# Reading a minibinder's interface with PDE6δ

The binder covers an exposed strand edge and a neighbouring loop on retinal rod rhodopsin-sensitive cGMP 3',5'-cyclic phosphodiesterase subunit delta (PDE6δ). Nothing here has been assayed: all structures and binding effects are model predictions.

Target sequence: KKKHCLRGLDLNWMNLRDAETGKILWQGTEDLSVPGVEHEARVPKKILKCKAVSRELNFSSAEQMEKFRLEQKVYFKGQCLEEWFFEFGFVIPNSTNTWQSLIEAAPESQMMPASVLTGNVIIETKFFDDDLLVSTSRVRLFYV

Starting minibinder, 76 residues: EEEPKRYIIVFYRPDEEEGTYYFKAYVIEIKNGKARVIQTIESKTKVKDALELFEQRGYELEVEEEDENLIIFKIV

A model of the two together, with the target as the first chain:
Amino acid sequence: KKKHCLRGLDLNWMNLRDAETGKILWQGTEDLSVPGVEHEARVPKKILKCKAVSRELNFSSAEQMEKFRLEQKVYFKGQCLEEWFFEFGFVIPNSTNTWQSLIEAAPESQMMPASVLTGNVIIETKFFDDDLLVSTSRVRLFYV
Amino acid sequence: EEEPKRYIIVFYRPDEEEGTYYFKAYVIEIKNGKARVIQTIESKTKVKDALELFEQRGYELEVEEEDENLIIFKIV
Repeated sequence: KKKHCLRGLDLNWMNLRDAETGKILWQGTEDLSVPGVEHEARVPKKILKCKAVSRELNFSSAEQMEKFRLEQKVYFKGQCLEEWFFEFGFVIPNSTNTWQSLIEAAPESQMMPASVLTGNVIIETKFFDDDLLVSTSRVRLFYV
Repeated sequence: EEEPKRYIIVFYRPDEEEGTYYFKAYVIEIKNGKARVIQTIESKTKVKDALELFEQRGYELEVEEEDENLIIFKIV
């Protein structure tokens, strides 16, 4: 079920790649921006070994956005471990866009094993147009 | 120590309906001699002046190249 986000925002697809090799690690076509449900994503364990992950996000917007951006928090068992900020910028109305972002890993000495993380990590994403909250979504990660 | 240069490459093509254009734009960042596409934008639009379109959307641009179905802007 889609289309409950402000600005007519739709996430059409997303890829996660190992930034060093370019190899796709995870792909999805479910609109993970839809609020009100806890989404799930099953990612390969080896993603935890990547120094950086390239995220390619394809989205459409019915309305213009002046400064489209994301605030993401990584929760482990309800405790916020990290917060990330990404800015796309201006969005032309009735456009379809791709957005490449680089997500860098925490230092290796601070990474928990997959067996501890799986099922216990929630990615909370707030989608903004400047200071207007467009949508809030939550994705639970399983490392497989 | 060099700041990235950014360009917008806009390709136009006629749509099935006369008088409309489909366009695809690529925002390209060049840093340390390497280029990458950081954004793409697709929209159906009826425009005669791509510079005006992108300037109205807040970009400060200089035209680097303009051909029949292609315009390249430098972001200043």

The binder's third strand pairs with the target's edge, joining binder I38, T40 and E42 to target Q100, T98 and T96 through backbone hydrogen bonds. Each round makes substitutions in the best design so far, called the reference, and is judged against it.

## Round 1: Q39E and T40I

Is the Q39E/T40I variant predicted to be the better binder?

Prediction: No, it is predicted to be worse. In the reference, binder Q39 rests on target F88 and hydrogen bonds to its backbone, while binder T40 hydrogen bonds to target T98. Glutamate lacks glutamine's amide donor, and isoleucine lacks threonine's hydroxyl. The variant has no reliable pose, so its contacts are unknown.

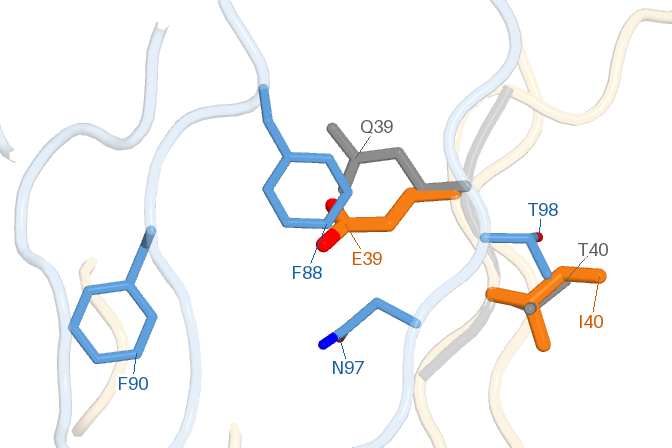
Q39E and T40I, overlaid on the reference pose near target F88, F90 and T98, with old side chains gray, new ones orange and target residues blue. Here and below, any dashes link polar atoms that lie close in one sampled model; a bond that most other predictions lack is treated as absent in the text.

## Round 2: Q39M and I41Y

Do Q39M and I41Y weaken the interaction with the target?

Prediction: Yes, the modelled interaction weakens. Methionine cannot supply the amide hydrogen bond to target F88. Binder I41, also on the third strand, only grazes target I92 and S95 to N97, and tyrosine adds bulk there. No dependable placement emerges to show which change matters.

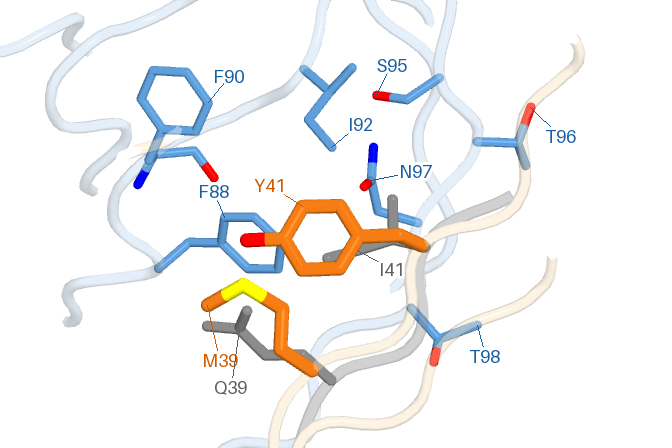
Q39M and I41Y, overlaid on the reference pose near target F88, I92 and N97.

## Round 3: Q39L and E42G

Do Q39L and E42G improve, impair or maintain binding?

Prediction: They likely impair it. Leucine removes the amide facing target F88. Glycine could still pair with target T96 as binder E42 does, but its flexibility may loosen the strand. Without a trustworthy pose, both explanations remain guesses.

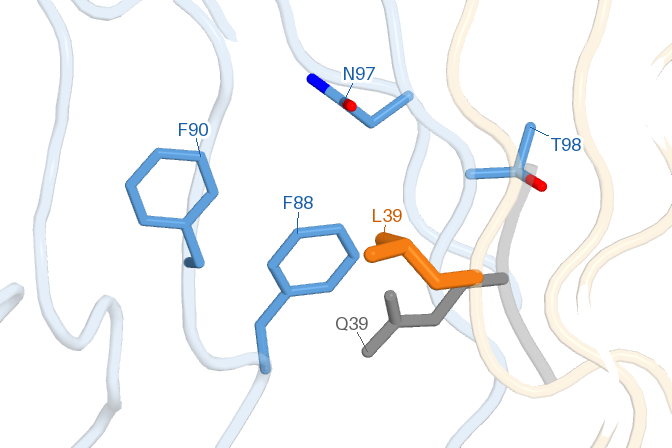
Q39L, overlaid on the reference pose near target F88 and F90.

## Round 4: T40N and R57Y

Consider T40N with R57Y. Does the pair raise, lower or preserve binding?

Prediction: It lowers predicted binding. Asparagine, a poorer strand former than threonine, takes the place opposite target T98. On the binder's helix, a rigid ring replaces the flexible R57 that lies against target F90. The model cannot place this variant with confidence.

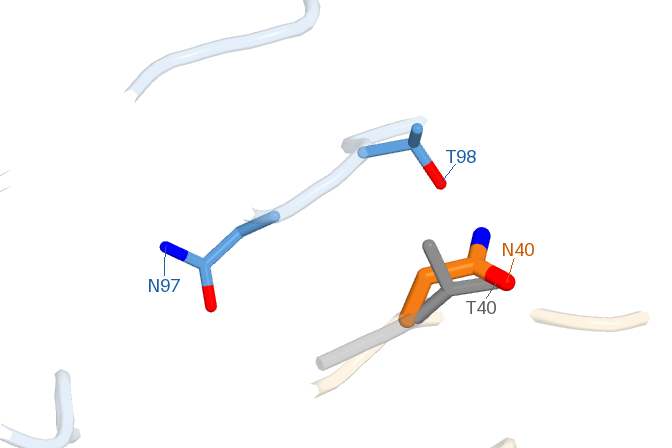
T40N, overlaid on the reference pose near target N97 and T98.

## Round 5: R36K and I41L

Would you expect R36K and I41L to help the binder engage the target?

Prediction: No, they should hinder engagement. Binder R36, on the third strand, hydrogen bonds to target Q100, and lysine keeps its charge with less reach. Leucine reshapes the marginal contact at binder position 41. Both changes are conservative, and the uncertain pose leaves the decline unexplained.

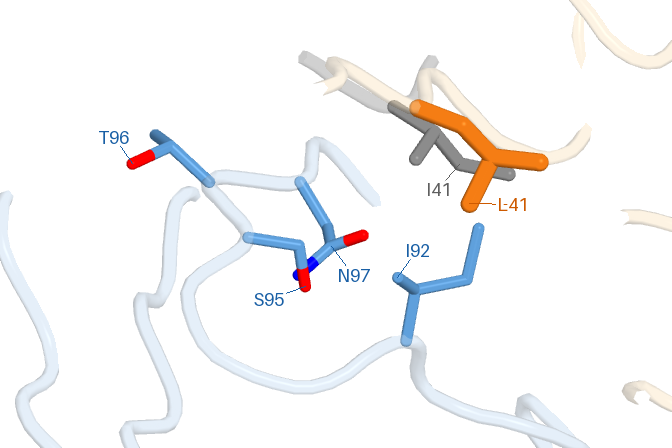
I41L, overlaid on the reference pose near target I92, S95 and N97.

## Round 6: E42D and F54T

Is the E42D/F54T variant expected to keep, gain or lose binding?

Prediction: It is likely to lose binding. Binder E42 pairs with target T96, and aspartate suits strands less well. Binder F54, in the helix, has no persistent target contact in the reference, so shrinking it may act through the binder's own fold. No credible pose is available to check either idea.

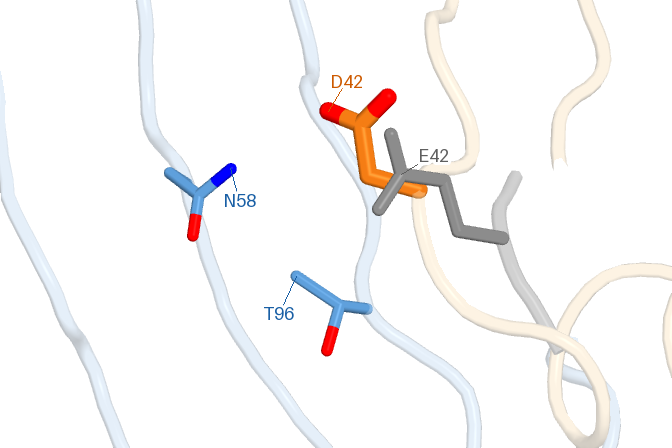
E42D, overlaid on the reference pose near target N58 and T96.

## Round 7: Q39V and I41G

Is the Q39V/I41G variant predicted to be the better binder?

Prediction: No, it is predicted to be worse. Valine is short and has no amide to offer target F88. Glycine removes the side chain that brushes target I92 and may make the pairing strand floppier. The variant's position on the target is unresolved.

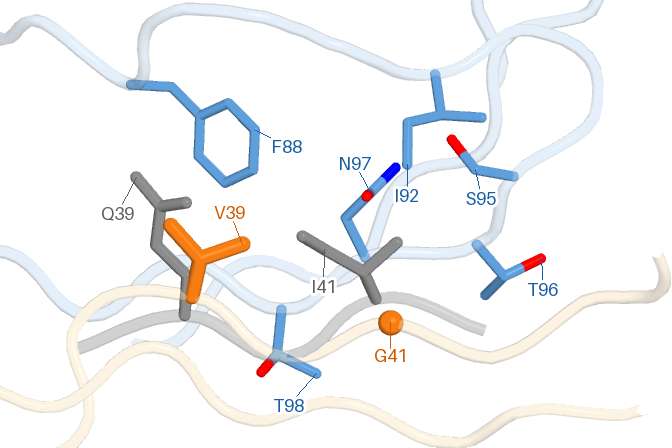
Q39V and I41G, overlaid on the reference pose near target F88, I92 and N97.

## Round 8: I41M and R57E

Do I41M and R57E weaken the interaction?

Prediction: Yes, the computed interaction weakens. Methionine puts a flexible chain at the lightly contacting binder position 41, and glutamate reverses the charge beside target F90. With no reliable pose, the contacts cannot explain the result.

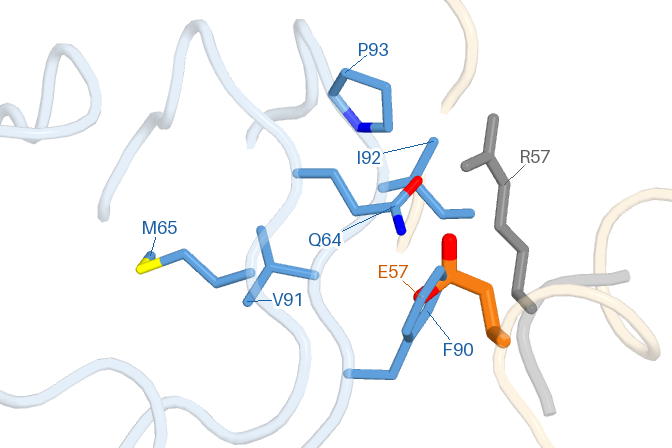
R57E, overlaid on the reference pose near target Q64, F90 and I92.

## Round 9: S43V and R57N

Do S43V and R57N improve, impair or maintain binding?

Prediction: They likely improve it by a wide margin, and this variant becomes the reference. Binder S43, on the third strand, only skims target I92, P93 and N94, whereas V43 packs against target I92 and S95. Binder N57 keeps arginine's contact with target F90, and binder T40 gains packing on target T98.

Valine favors strands and offers nonpolar surface to the target's isoleucine, which plausibly steadies this end of the interface. The two substitutions arrive together, however, so neither can take the credit alone.

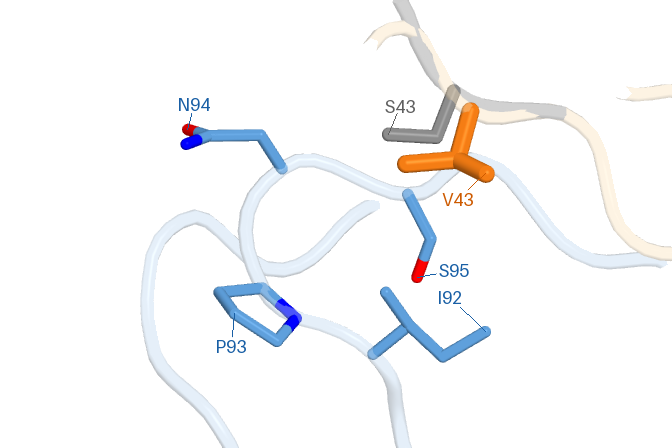
S43V near target I92, P93, N94 and S95.

## Round 10: I38L and Q56F

Consider I38L with Q56F. Does the pair raise, lower or preserve binding?

Prediction: It lowers predicted binding sharply. The binder adopts a different pose, with L38 pairing to target L102 where I38 paired to target Q100. On the helix, binder Q56 lies against target F90 in the reference, but F56 finds no lasting contact. Adding an aromatic ring near another does not guarantee that they meet.

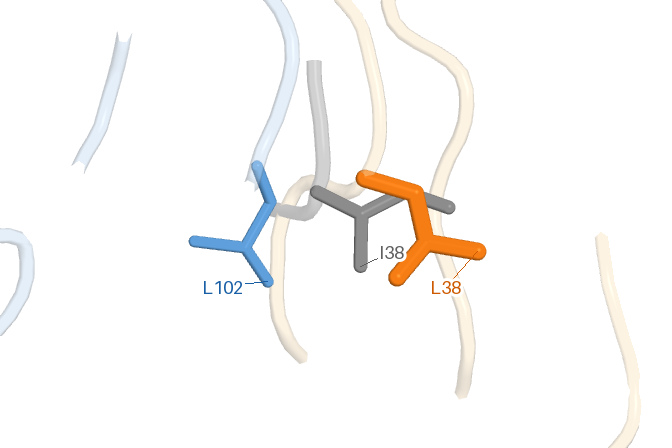
I38L near target L102, with the old binder overlaid on the new pose.

## Round 11: R36S and L53Y

Would you expect R36S and L53Y to help the binder engage the target?

Prediction: No, they should hinder it severely. Serine is probably too short to reproduce binder R36's hydrogen bond to target Q100. Binder L53 packs from the helix onto target I92, where tyrosine may be too large. The model finds no convincing pose.

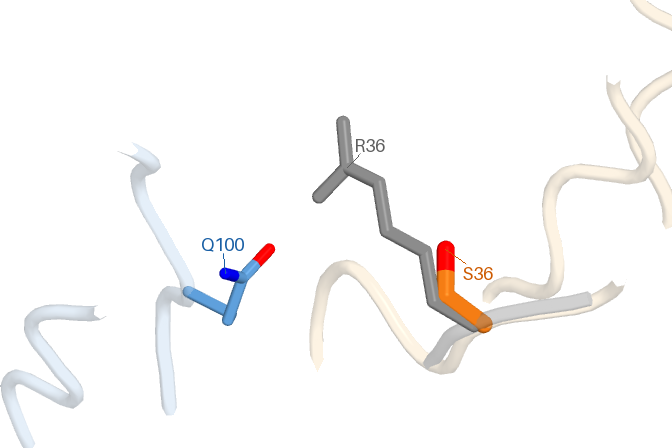
R36S, overlaid on the reference pose near target Q100.

## Round 12: Q39F and V43Y

Is the Q39F/V43Y variant expected to keep, gain or lose binding?

Prediction: It is likely to lose a great deal. Phenylalanine cannot hydrogen bond to the backbone of target F88, and tyrosine may overfill the space where binder V43 meets target I92 and S95. The pose is too uncertain to confirm crowding.

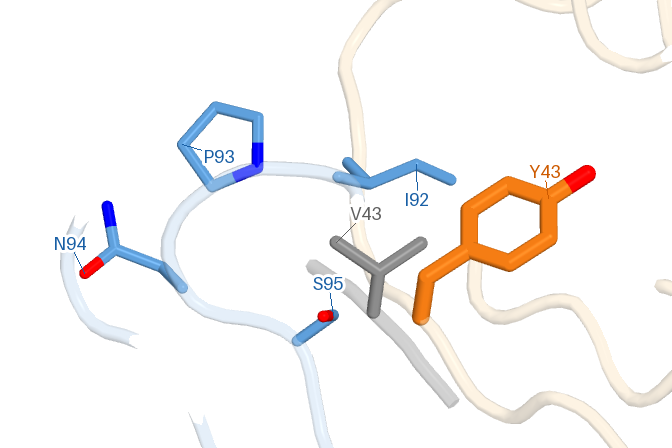
V43Y near target I92, P93, N94 and S95.

## Round 13: V43S and N57W

Is the V43S/N57W variant predicted to be the better binder?

Prediction: No, it is predicted to be far worse. Binder position 43 returns to serine, presumably giving up valine's packing on target I92 and S95. Tryptophan puts a large ring where binder N57 meets target F90. With no dependable pose and both positions changed, valine's own contribution stays unsettled.

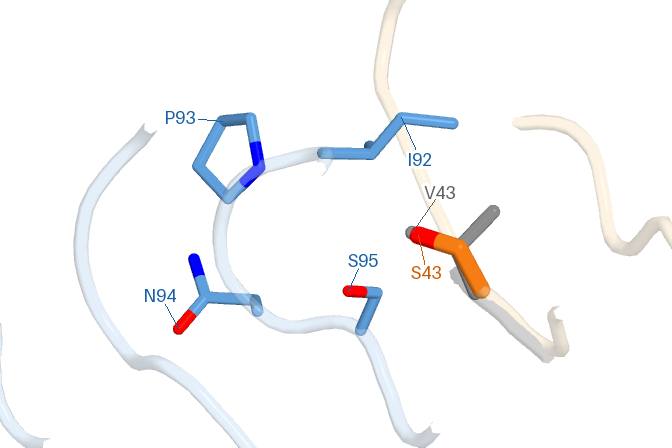
V43S near target I92, P93, N94 and S95.

## Round 14: Q39M and T40N

Do Q39M and T40N weaken the interaction?

Prediction: Yes, the modelled interaction weakens greatly. Binder M39 still packs on target F88 but loses the hydrogen bond to its backbone. Binder N40 keeps the backbone pairing with target T98 while losing threonine's packing and additional hydrogen bonds. This suggests that strand pairing needs support from the side chains.

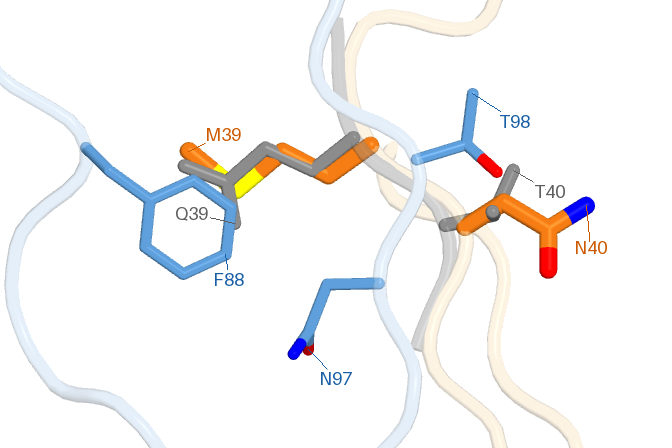
T40N and Q39M near target F88, N97 and T98.

## Round 15: P14W and T40I

Do P14W and T40I improve, impair or maintain binding?

Prediction: They likely improve it, and this variant becomes the reference. Binder position 14, on the first strand, makes no stable target contact as either proline or tryptophan. Binder I40 keeps the backbone pairing and packing with target T98 but gives up threonine's other hydrogen bonds, which therefore seem dispensable.

Elsewhere, binder Q56 and N57 leave target F90, and N57 packs on target I92. Binder Y59 now rests on target F90 and hydrogen bonds to its backbone. Either substitution could drive the gain. T40I also appears in round 1, but with a different partner and reference.

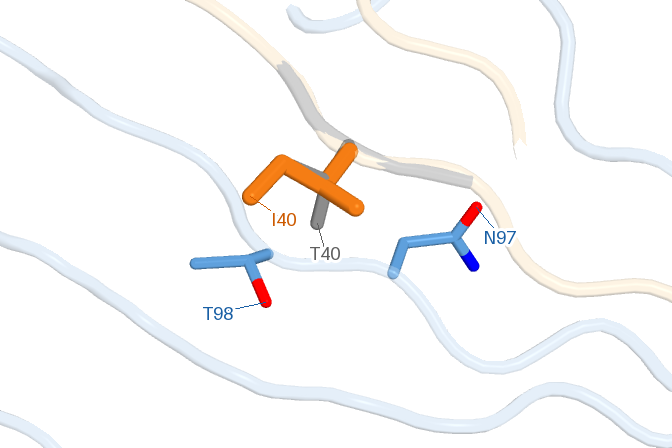
T40I near target N97 and T98.

## Round 16: Q39T and E42H

Consider Q39T with E42H. Does the pair raise, lower or preserve binding?

Prediction: It lowers predicted binding substantially. Binder T39 loses glutamine's contacts with target F88 and merely brushes target W99 and Q100. Binder H42 pairs with target T98 instead of T96, so the strand has slipped into a different pose. Losing the F88 anchor may permit the slip, though histidine could also contribute.

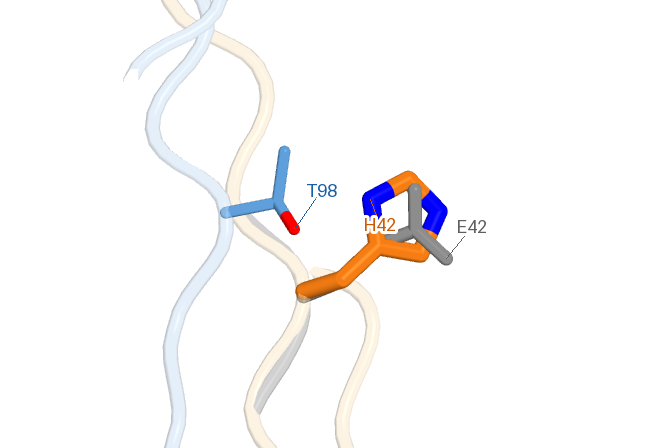
E42H near target T98, with the old binder overlaid on the new pose.

## The best design

The round 15 design, carrying P14W, T40I, S43V and R57N, is the best overall. It is predicted to bind far better than the starting design, with a confidently modelled interface.

Final sequence: EEEPKRYIIVFYRWDEEEGTYYFKAYVIEIKNGKARVIQIIEVKTKVKDALELFEQNGYELEVEEEDENLIIFKIV

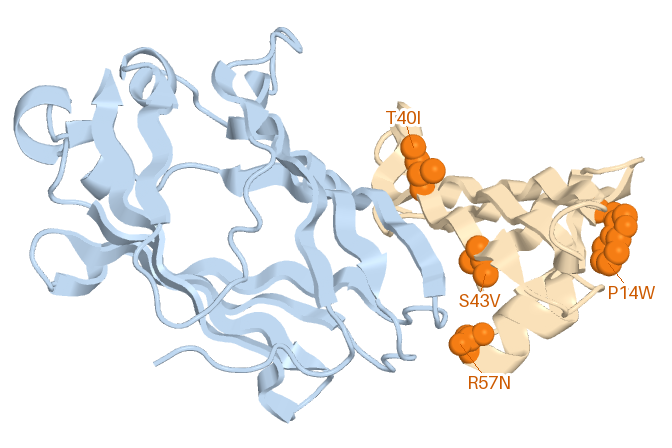
The whole final complex, with the target pale blue, the binder pale orange and side chains that differ from the start as orange spheres.

## What this target wants from a binder

The predictions favor a strand held in register, with binder positions 38, 40 and 42 paired to target Q100, T98 and T96. Branched, strand-forming side chains suit it: isoleucine at 40 against target T98, and compact valine at 43 against target I92 and S95. They also favor keeping binder R36 to reach target Q100, and binder Q39, which both packs on target F88 and bonds to its backbone.

The target's loop is best covered by nonpolar side chains with a few polar contacts. Binder L53, F54 and N57 gather around target I92, N57 hydrogen bonds to target Q64, and binder Y59 engages target F90 through packing and a hydrogen bond.

The predictions argue against replacing binder Q39 or I41, putting glycine in the pairing strand, or placing large aromatics at binder positions 43, 53, 56 and 57. Every substitution is tested with a partner, so these cautions about single positions remain inferences.